# Substitutions in a nanobody modelled against a bacterial UPF0033 domain

A tryptophan is the bulkiest residue at this site on a bacterial UPF0033 domain-containing protein. It lies in a helical stretch of mixed hydrophobic and basic residues, preceded by a leucine-rich loop. The binder is a 119-residue nanobody (VHH), numbered sequentially rather than by an antibody scheme. All structures and binding effects here are a prediction model's plausible guesses, not measurements.

Target sequence: METLDLRGLLCPLTWARTKYALSRLKPGADLLVLVDHRPAVPDIRRNAEETGNEVVSSRETDPGVWEMVLRKG

Starting nanobody: QVQLQESGGGLVQAGGSLRLSCAASGSIFRFYDMGWYRQAPGKLRELVAAIFDDGGTYYADSVKGRFTISRDNAKNTVYLQMNSLKAEDTAVYYCNAYGRRGGRLYQYWGQGTQVTVSS

Predicted structure:
């Protein structure tokens, strides 16, 4: 599973970087994304789903830090 | 520490073209993601285009198909080719560098270059 650490980044770069990472994956592969910008979580979820990808899980692992697992569609 | 200097702005007629350059001083340019932002009076600064350390790119919908971002790592320079310019492209354009090193985020901004598109 590839990891993408986006802590310190703001929208829309959080999605821009995520979209690029997903584009390089084969269908069914997972991507772990780390963000610490609260608006990035719903932004990445919305954009991933709109582009045919799945949000497998999303959880706050530390205060202000989220881990999202995305699956390439 | 990185310093960024934009150049290539100016006055241009609608439909025209400009090429912006951003020269970076300092080490390790190739490991930063580079971006161009713009800010018109009374508006928030917005991301226009980005080019990542591995060559991937991102464009705002408002410039897609008209603007092209590129980088020359040997010259520590990033470019923004702006074609088919419109009055709405009038803004100060800022170069941005960001990268993660040793677990820390580093971010640098240039001072900006004015682009004015007349009709």
């Amino acid at each position: 599973m590839e990891t993408l650490d986006l802590r310190g980044l703001l929208c829309p770069l959080t999605w821009a970087r995520t979209k690029y990472a997903l584009s390089r994956l084969k269908p069914g592969a997972d991507l772990l994304v780390l963000v610490d910008h609260r608006p990035a979580v719903p932004d990445i979820r919305r954009n991933a789903e709109e582009t045919g990808n799945e949000v497998v899980s999303s959880r706050e692992t530390d205060p202000g830090v989220w881990e999202m697992v995305l699956r390439k569609g | 520490q990185v310093q960024l200097q934009e150049s290539g702005g100016g006055l241009v007629q609608a439909g025209g073209s400009l090429r912006l350059s951003c020269a970076a001083s300092g080490s390790i340019f190739r490991f930063y993601d580079m971006g161009w932002y713009r800010q018109a009076p009374g508006k928030l600064r917005e991301l226009v285009a980005a080019i990542f350390d591995d060559g991937g790119t991102y464009y705002a919908d408002s410039v897609k198909g008209r603007f092209t971002i590129s980088r020359d790592n040997a010259k520590n320079t990033v470019y923004l080719q702006m074609n088919s310019l419109k009055a709405e492209d009038t803004a100060v354009y800022y170069c941005n560098a960001y990268g993660r090193r040793g677990g820390r985020l580093y971010q640098y901004w240039g001072q900006g270059t004015q682009v004015t598109v007349s009709s």

Each round modifies the best design so far, called the template. The starting nanobody has no reliably predicted placement on the target.

## CDR2

Round 1 tests p.Asp53Thr, which is predicted to leave binding about where it was. A CDR2 carboxylate becomes a neutral hydroxyl, but neither version docks convincingly, so no contacts can be compared. The template stays.

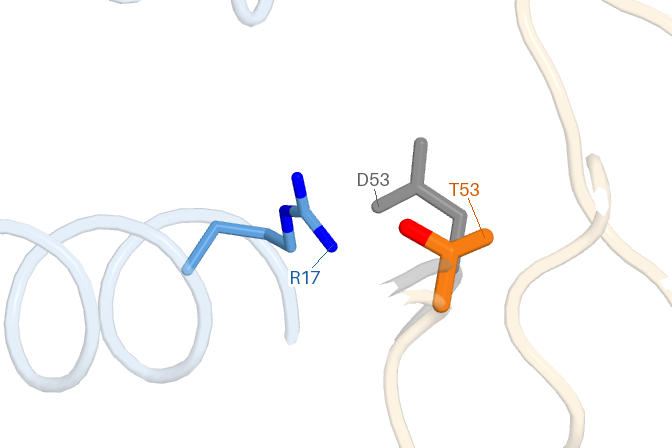
Close-up of p.Asp53Thr with target Arg17, showing the old side chain in gray, the new one in orange and target residues in blue. In every panel, a dashed line is a polar contact in that particular model; some don't hold up in repeat predictions, and the text doesn't count them.

In round 2, the p.Phe52Leu variant's affinity is estimated to be lower than the template's. Leucine keeps this CDR2 position hydrophobic but has less surface than a ring. With both placements uncertain, contacts cannot explain the decline, and Phe52 is kept.

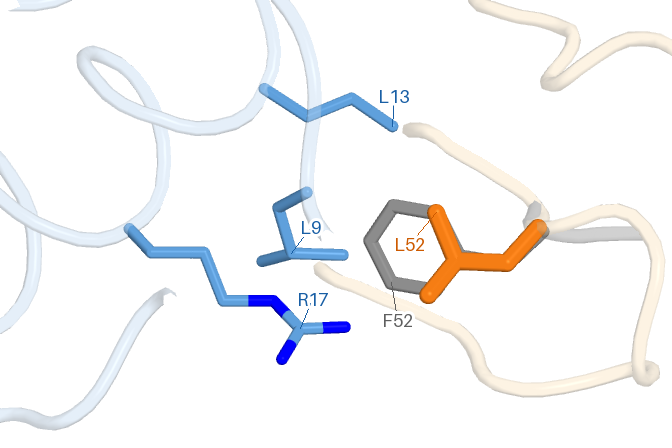
p.Phe52Leu with target Leu9, Leu13 and Arg17, the old binder superposed on the new pose.

Round 3 combines p.Asp53Thr, p.Thr57Met and p.Gln107Glu, and the predicted binding outlook is positive. A defined pose emerges, in which CDR2 residues Thr53 and Met57 graze target Arg17 and Tyr20, respectively, while Glu107 in CDR3 makes no consistent contact. Methionine's flexible, nonpolar chain may suit the tyrosine ring. However, p.Asp53Thr alone changed little and the other two are not tested separately, so none can take the credit. All three enter the template.

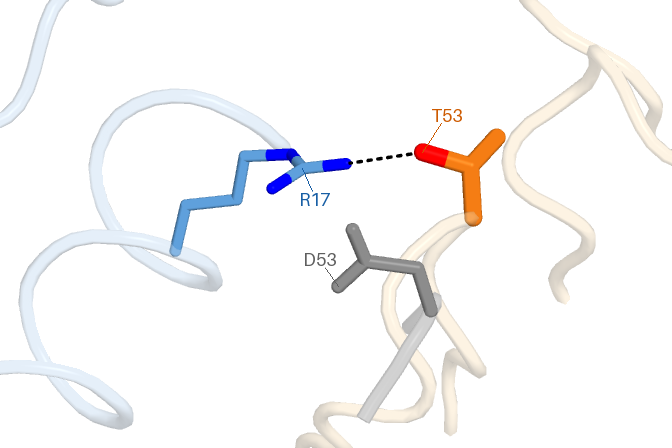
p.Asp53Thr with target Arg17.

## CDR3 and binder position 52

In round 4, p.Tyr106Ser renders the modelled binder stickier toward the target. Neither side chain at this CDR3 position holds a steady contact, so the interface offers no direct explanation. A smaller residue may let the loop settle differently. Ser106 is carried forward.

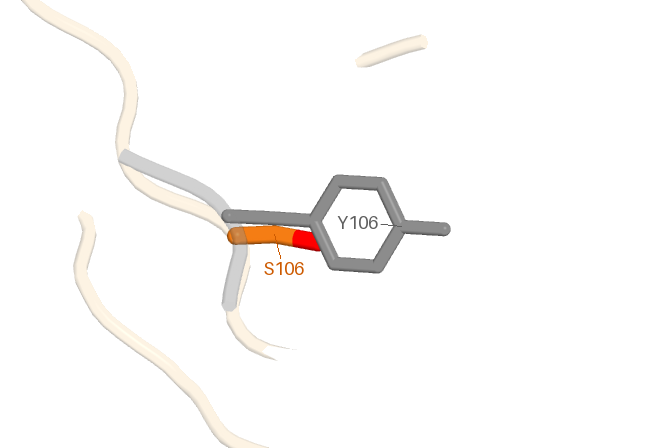
p.Tyr106Ser, with no target residue near enough to be drawn.

The p.Phe52Thr substitution of round 5 sharply reduces predicted affinity. In the template, binder Phe52 rests against Ala16, Arg17 and Tyr20 of the target helix. Short, branched threonine probably cannot cover that patch, and the variant has no dependable pose. It is discarded.

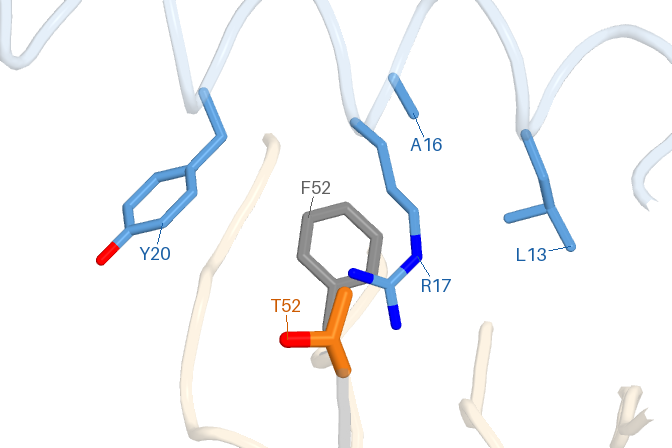
p.Phe52Thr superposed on the earlier pose, with target Leu13, Ala16, Arg17 and Tyr20.

Round 6 examines p.Phe52His, which is predicted to impair binding severely. Histidine preserves a flat ring but is smaller and more polar, and the placement again becomes uncertain. Aromaticity alone appears insufficient against target Ala16, Arg17 and Tyr20, and Phe52 remains.

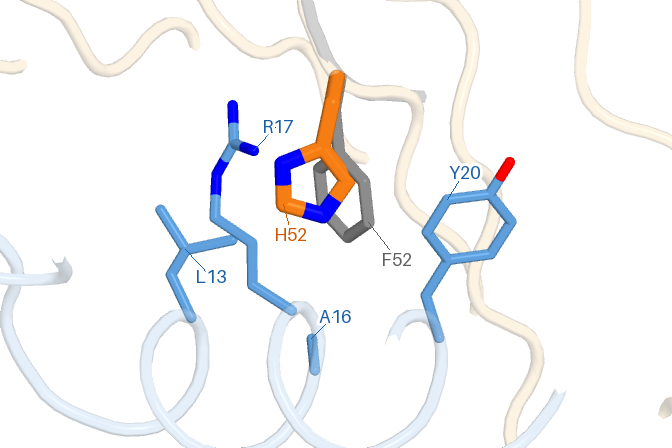
p.Phe52His superposed on the earlier pose, with target Leu13, Ala16, Arg17 and Tyr20.

In round 7, the p.Arg100Pro variant's affinity is estimated to be close to the template's. Arg100 in CDR3 hydrogen-bonds to the backbone of target Arg7, whereas proline has no donor and makes no lasting contact. The bond may be worth little in this pose, or a stiffer loop may offset its loss. The template keeps Arg100.

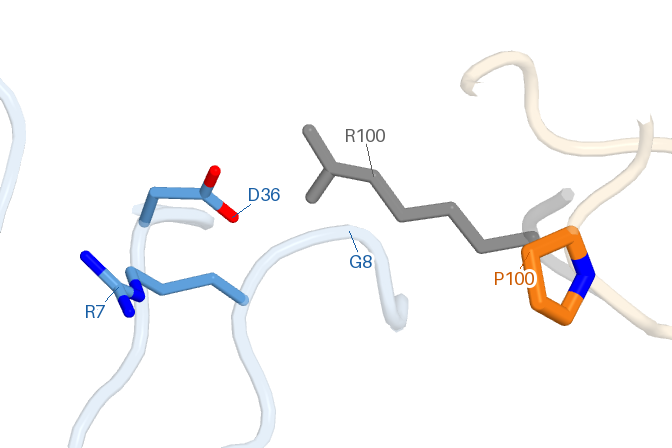
p.Arg100Pro with target Arg7, Gly8 and Asp36.

## CDR1, CDR2 and the target helix

For p.Gly56Ile, in round 8, the predicted binding outlook is strongly negative. Gly56 in CDR2 only brushes target Tyr20, and with isoleucine the binder has no settled placement. A branched side chain may crowd the tyrosine or disfavor a backbone turn that glycine adopts easily. Gly56 is retained.

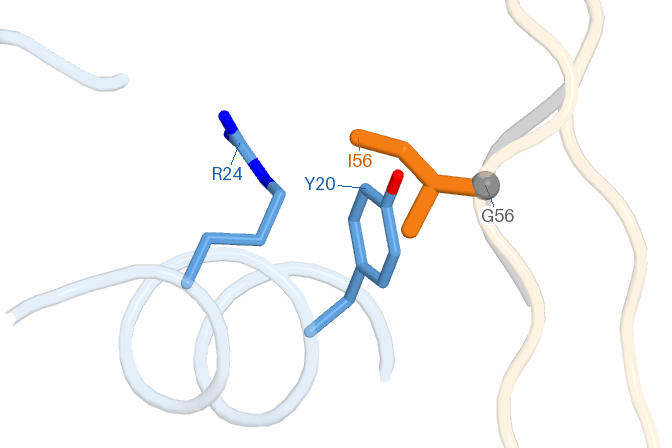
p.Gly56Ile superposed on the earlier pose, with target Tyr20 and Arg24.

In round 9, p.Asp33Trp, p.Phe52Leu and p.Asp54His together make the modelled binder far less sticky. In the template, Asp33 in CDR1 forms a salt bridge with target Arg17, Phe52 covers the adjoining helix surface, and Asp54 in CDR2 lightly touches the same arginine. The variant removes two negative charges near that cation and shrinks the hydrophobic side chain. No reliable pose survives, the individual effects cannot be separated, and the set is dropped.

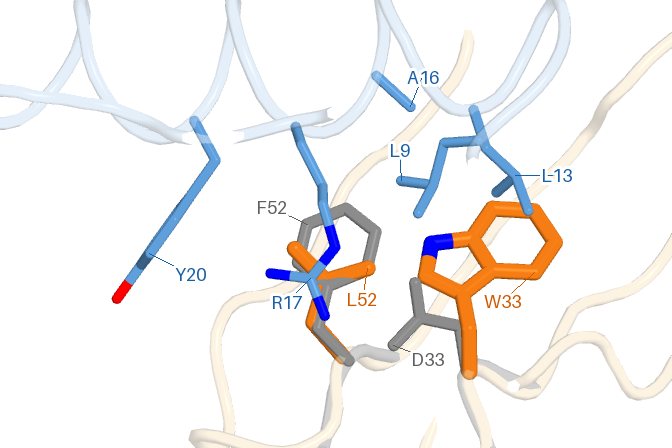
p.Phe52Leu and p.Asp33Trp superposed on the earlier pose, with target Leu9, Leu13, Ala16, Arg17 and Tyr20.

The p.Phe52Arg substitution of round 10 greatly lowers predicted affinity. It replaces the ring lying on target Ala16, Arg17 and Tyr20 with a flexible cation, and the pose becomes unresolved. Lost hydrophobic packing is the likely cause, perhaps compounded by repulsion from Arg17. The template is unchanged.

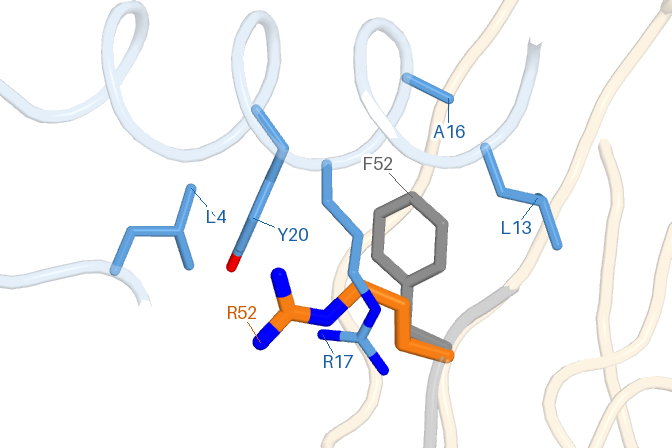
p.Phe52Arg superposed on the earlier pose, with target Leu13, Ala16, Arg17 and Tyr20.

Round 11 looks at p.Tyr58Met, which is expected to weaken binding substantially. Tyr58 in CDR2 lies against target Ala16 and Lys19, while the methionine variant cannot be placed with confidence. A rigid ring plausibly fits the alanine methyl and the long lysine chain better than a flexible thioether does. Tyr58 stays.

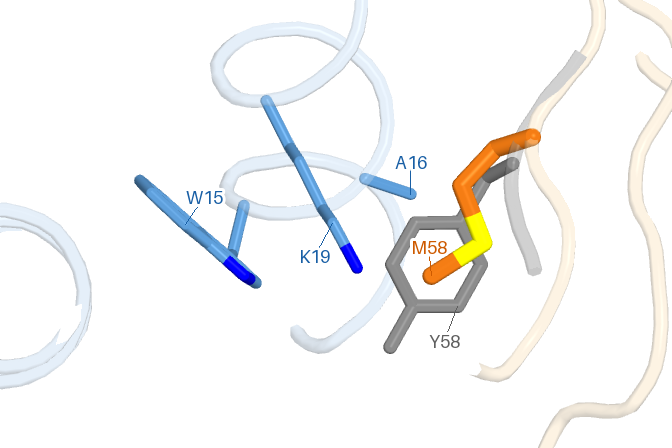
p.Tyr58Met with target Trp15, Ala16 and Lys19.

## The target loop and adjoining helix

In round 12, the p.Gly99Pro variant's affinity is estimated to be far higher than the template's. Gly99 in CDR3 has no stable contact, and proline only skims target Leu9, so the main changes lie elsewhere. Binder Arg100 gains a hydrogen bond to the backbone of target Asp5 and packing against Leu9, although it also approaches the like charge of Arg17. Binder Leu105 loses its packing on target Gly8. Proline probably restricts CDR3 to a shape that presents Arg100 well. This variant becomes the template.

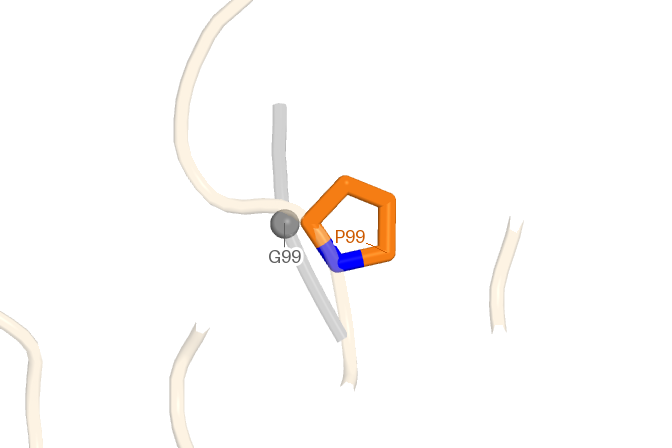
p.Gly99Pro, with no target residue within drawing range.

For round 13, which combines p.Phe52Thr, p.Met57Thr and p.Arg100Val, the predicted outlook is decidedly negative, with no credible pose. Valine cannot reproduce binder Arg100's hydrogen bonds to the backbone of target Asp5 and Arg7, and has less reach toward Leu9 and Arg17. Binder Met57's light touch on target Tyr20 and Phe52's helix packing also go. Because p.Phe52Thr was very damaging alone, the result says little about the other two. None is kept.

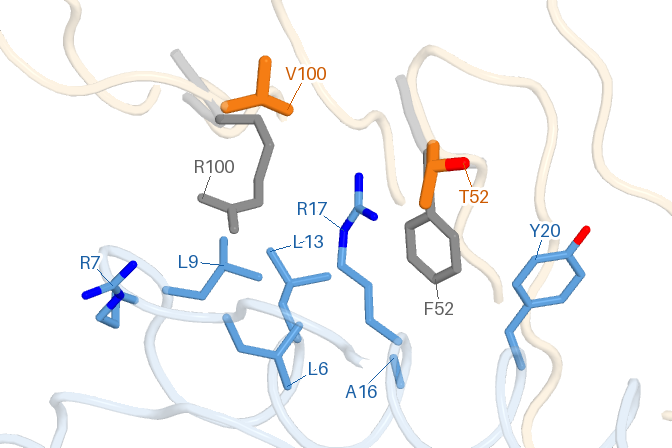
p.Arg100Val and p.Phe52Thr superposed on the earlier pose, with target residues including Arg7, Leu9, Arg17 and Tyr20.

In round 14, p.Phe52Ala leaves the modelled binder much less sticky. A methyl group replaces the ring that spans target Ala16, Arg17 and Tyr20, and the docking becomes indeterminate. Since alanine adds neither bulk nor charge, the loss of the ring itself is the likeliest explanation. Phe52 is retained.

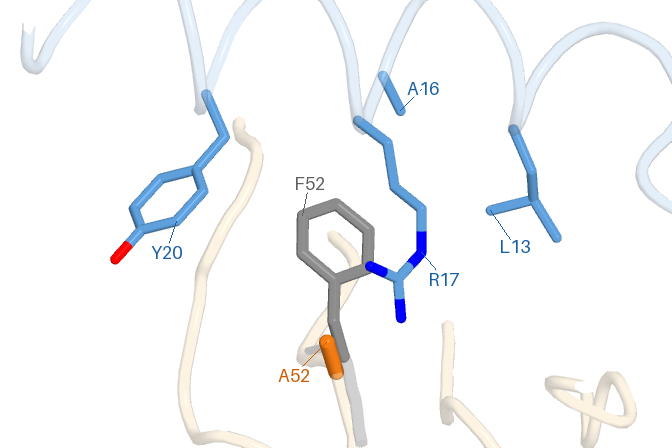
p.Phe52Ala superposed on the earlier pose, with target Leu13, Ala16, Arg17 and Tyr20.

In round 15, p.Asp33Glu, p.Phe52Thr and p.Tyr98Trp jointly cause a large fall in predicted affinity, leaving no trustworthy pose. Binder Tyr98, in CDR3, hydrogen-bonds to the backbone of target Gly8 and nestles against Leu9, Leu10 and Leu13. Tryptophan is larger and lacks the hydroxyl. At binder position 33, glutamate keeps the charge that pairs with target Arg17 but lengthens its reach. Either might disturb the fit, yet p.Phe52Thr could account for the whole decline. The template stands.

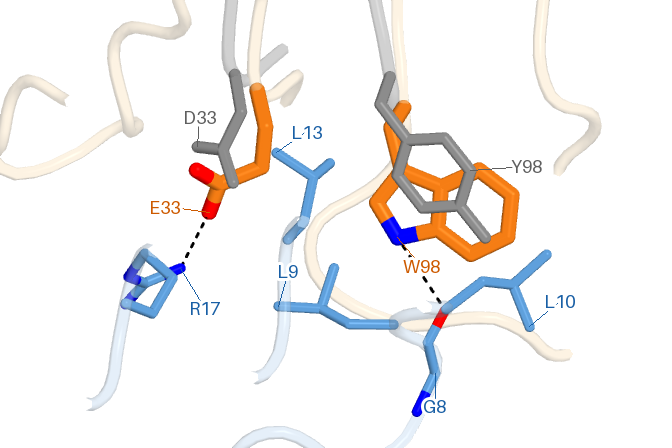
p.Tyr98Trp and p.Asp33Glu with target Gly8, Leu9, Leu10, Leu13 and Arg17.

Round 16 tests p.Asp33Leu, which is predicted to impair binding heavily. Leucine is similar in shape to aspartate but cannot form the salt bridge with target Arg17, and the pose loses definition. This isolated change suggests that the carboxylate matters, so Asp33 is kept.

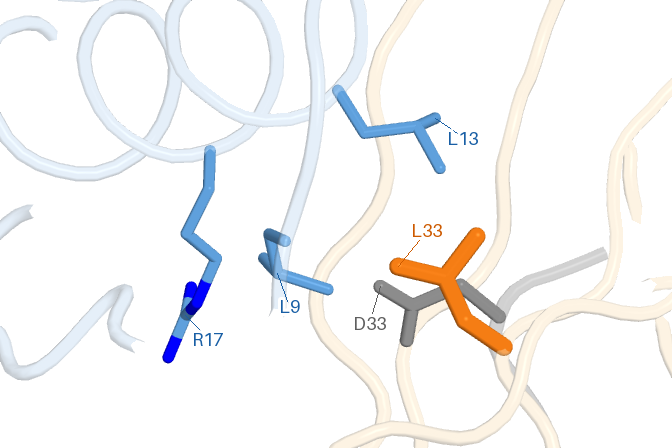
p.Asp33Leu with target Leu9, Leu13 and Arg17.

## The assembled interface

The best design is the round 12 variant, which carries p.Asp53Thr, p.Thr57Met, p.Gly99Pro, p.Tyr106Ser and p.Gln107Glu. It has a confidently modelled interface and is predicted to bind far better than the starting nanobody.

Final nanobody: QVQLQESGGGLVQAGGSLRLSCAASGSIFRFYDMGWYRQAPGKLRELVAAIFTDGGMYYADSVKGRFTISRDNAKNTVYLQMNSLKAEDTAVYYCNAYPRRGGRLSEYWGQGTQVTVSS

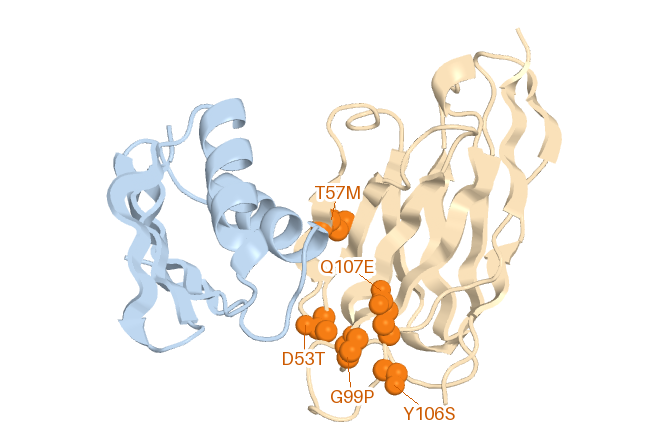
The whole final complex, with the target in pale blue, the binder in pale orange and side chains that differ from the start as orange spheres.

On the target helix, the predictions favor an acidic side chain at binder position 33 to pair with Arg17, which also hydrogen-bonds to binder Thr53. They favor large aromatic rings, with binder Phe52 across target Ala16, Arg17 and Tyr20, and binder Tyr58 against target Ala16 and Lys19. Other modelled contacts are not probed by substitution: target Lys19 forms a salt bridge with framework Asp61 and a hydrogen bond with the backbone of binder Tyr59, while framework Tyr37 and Leu47 pack against target Pro12.

At the target loop, the favored design combines hydrophobic packing with hydrogen bonds to the backbone, supplied by binder Tyr98 and Arg100, although neither is varied alone in the final pose. The predictions also favor proline at binder position 99 and serine at 106, both apparently acting indirectly. They disfavor smaller, polar or charged replacements for binder Phe52, methionine in place of Tyr58, a bulky branched residue at Gly56, and loss of the negative charge at Asp33.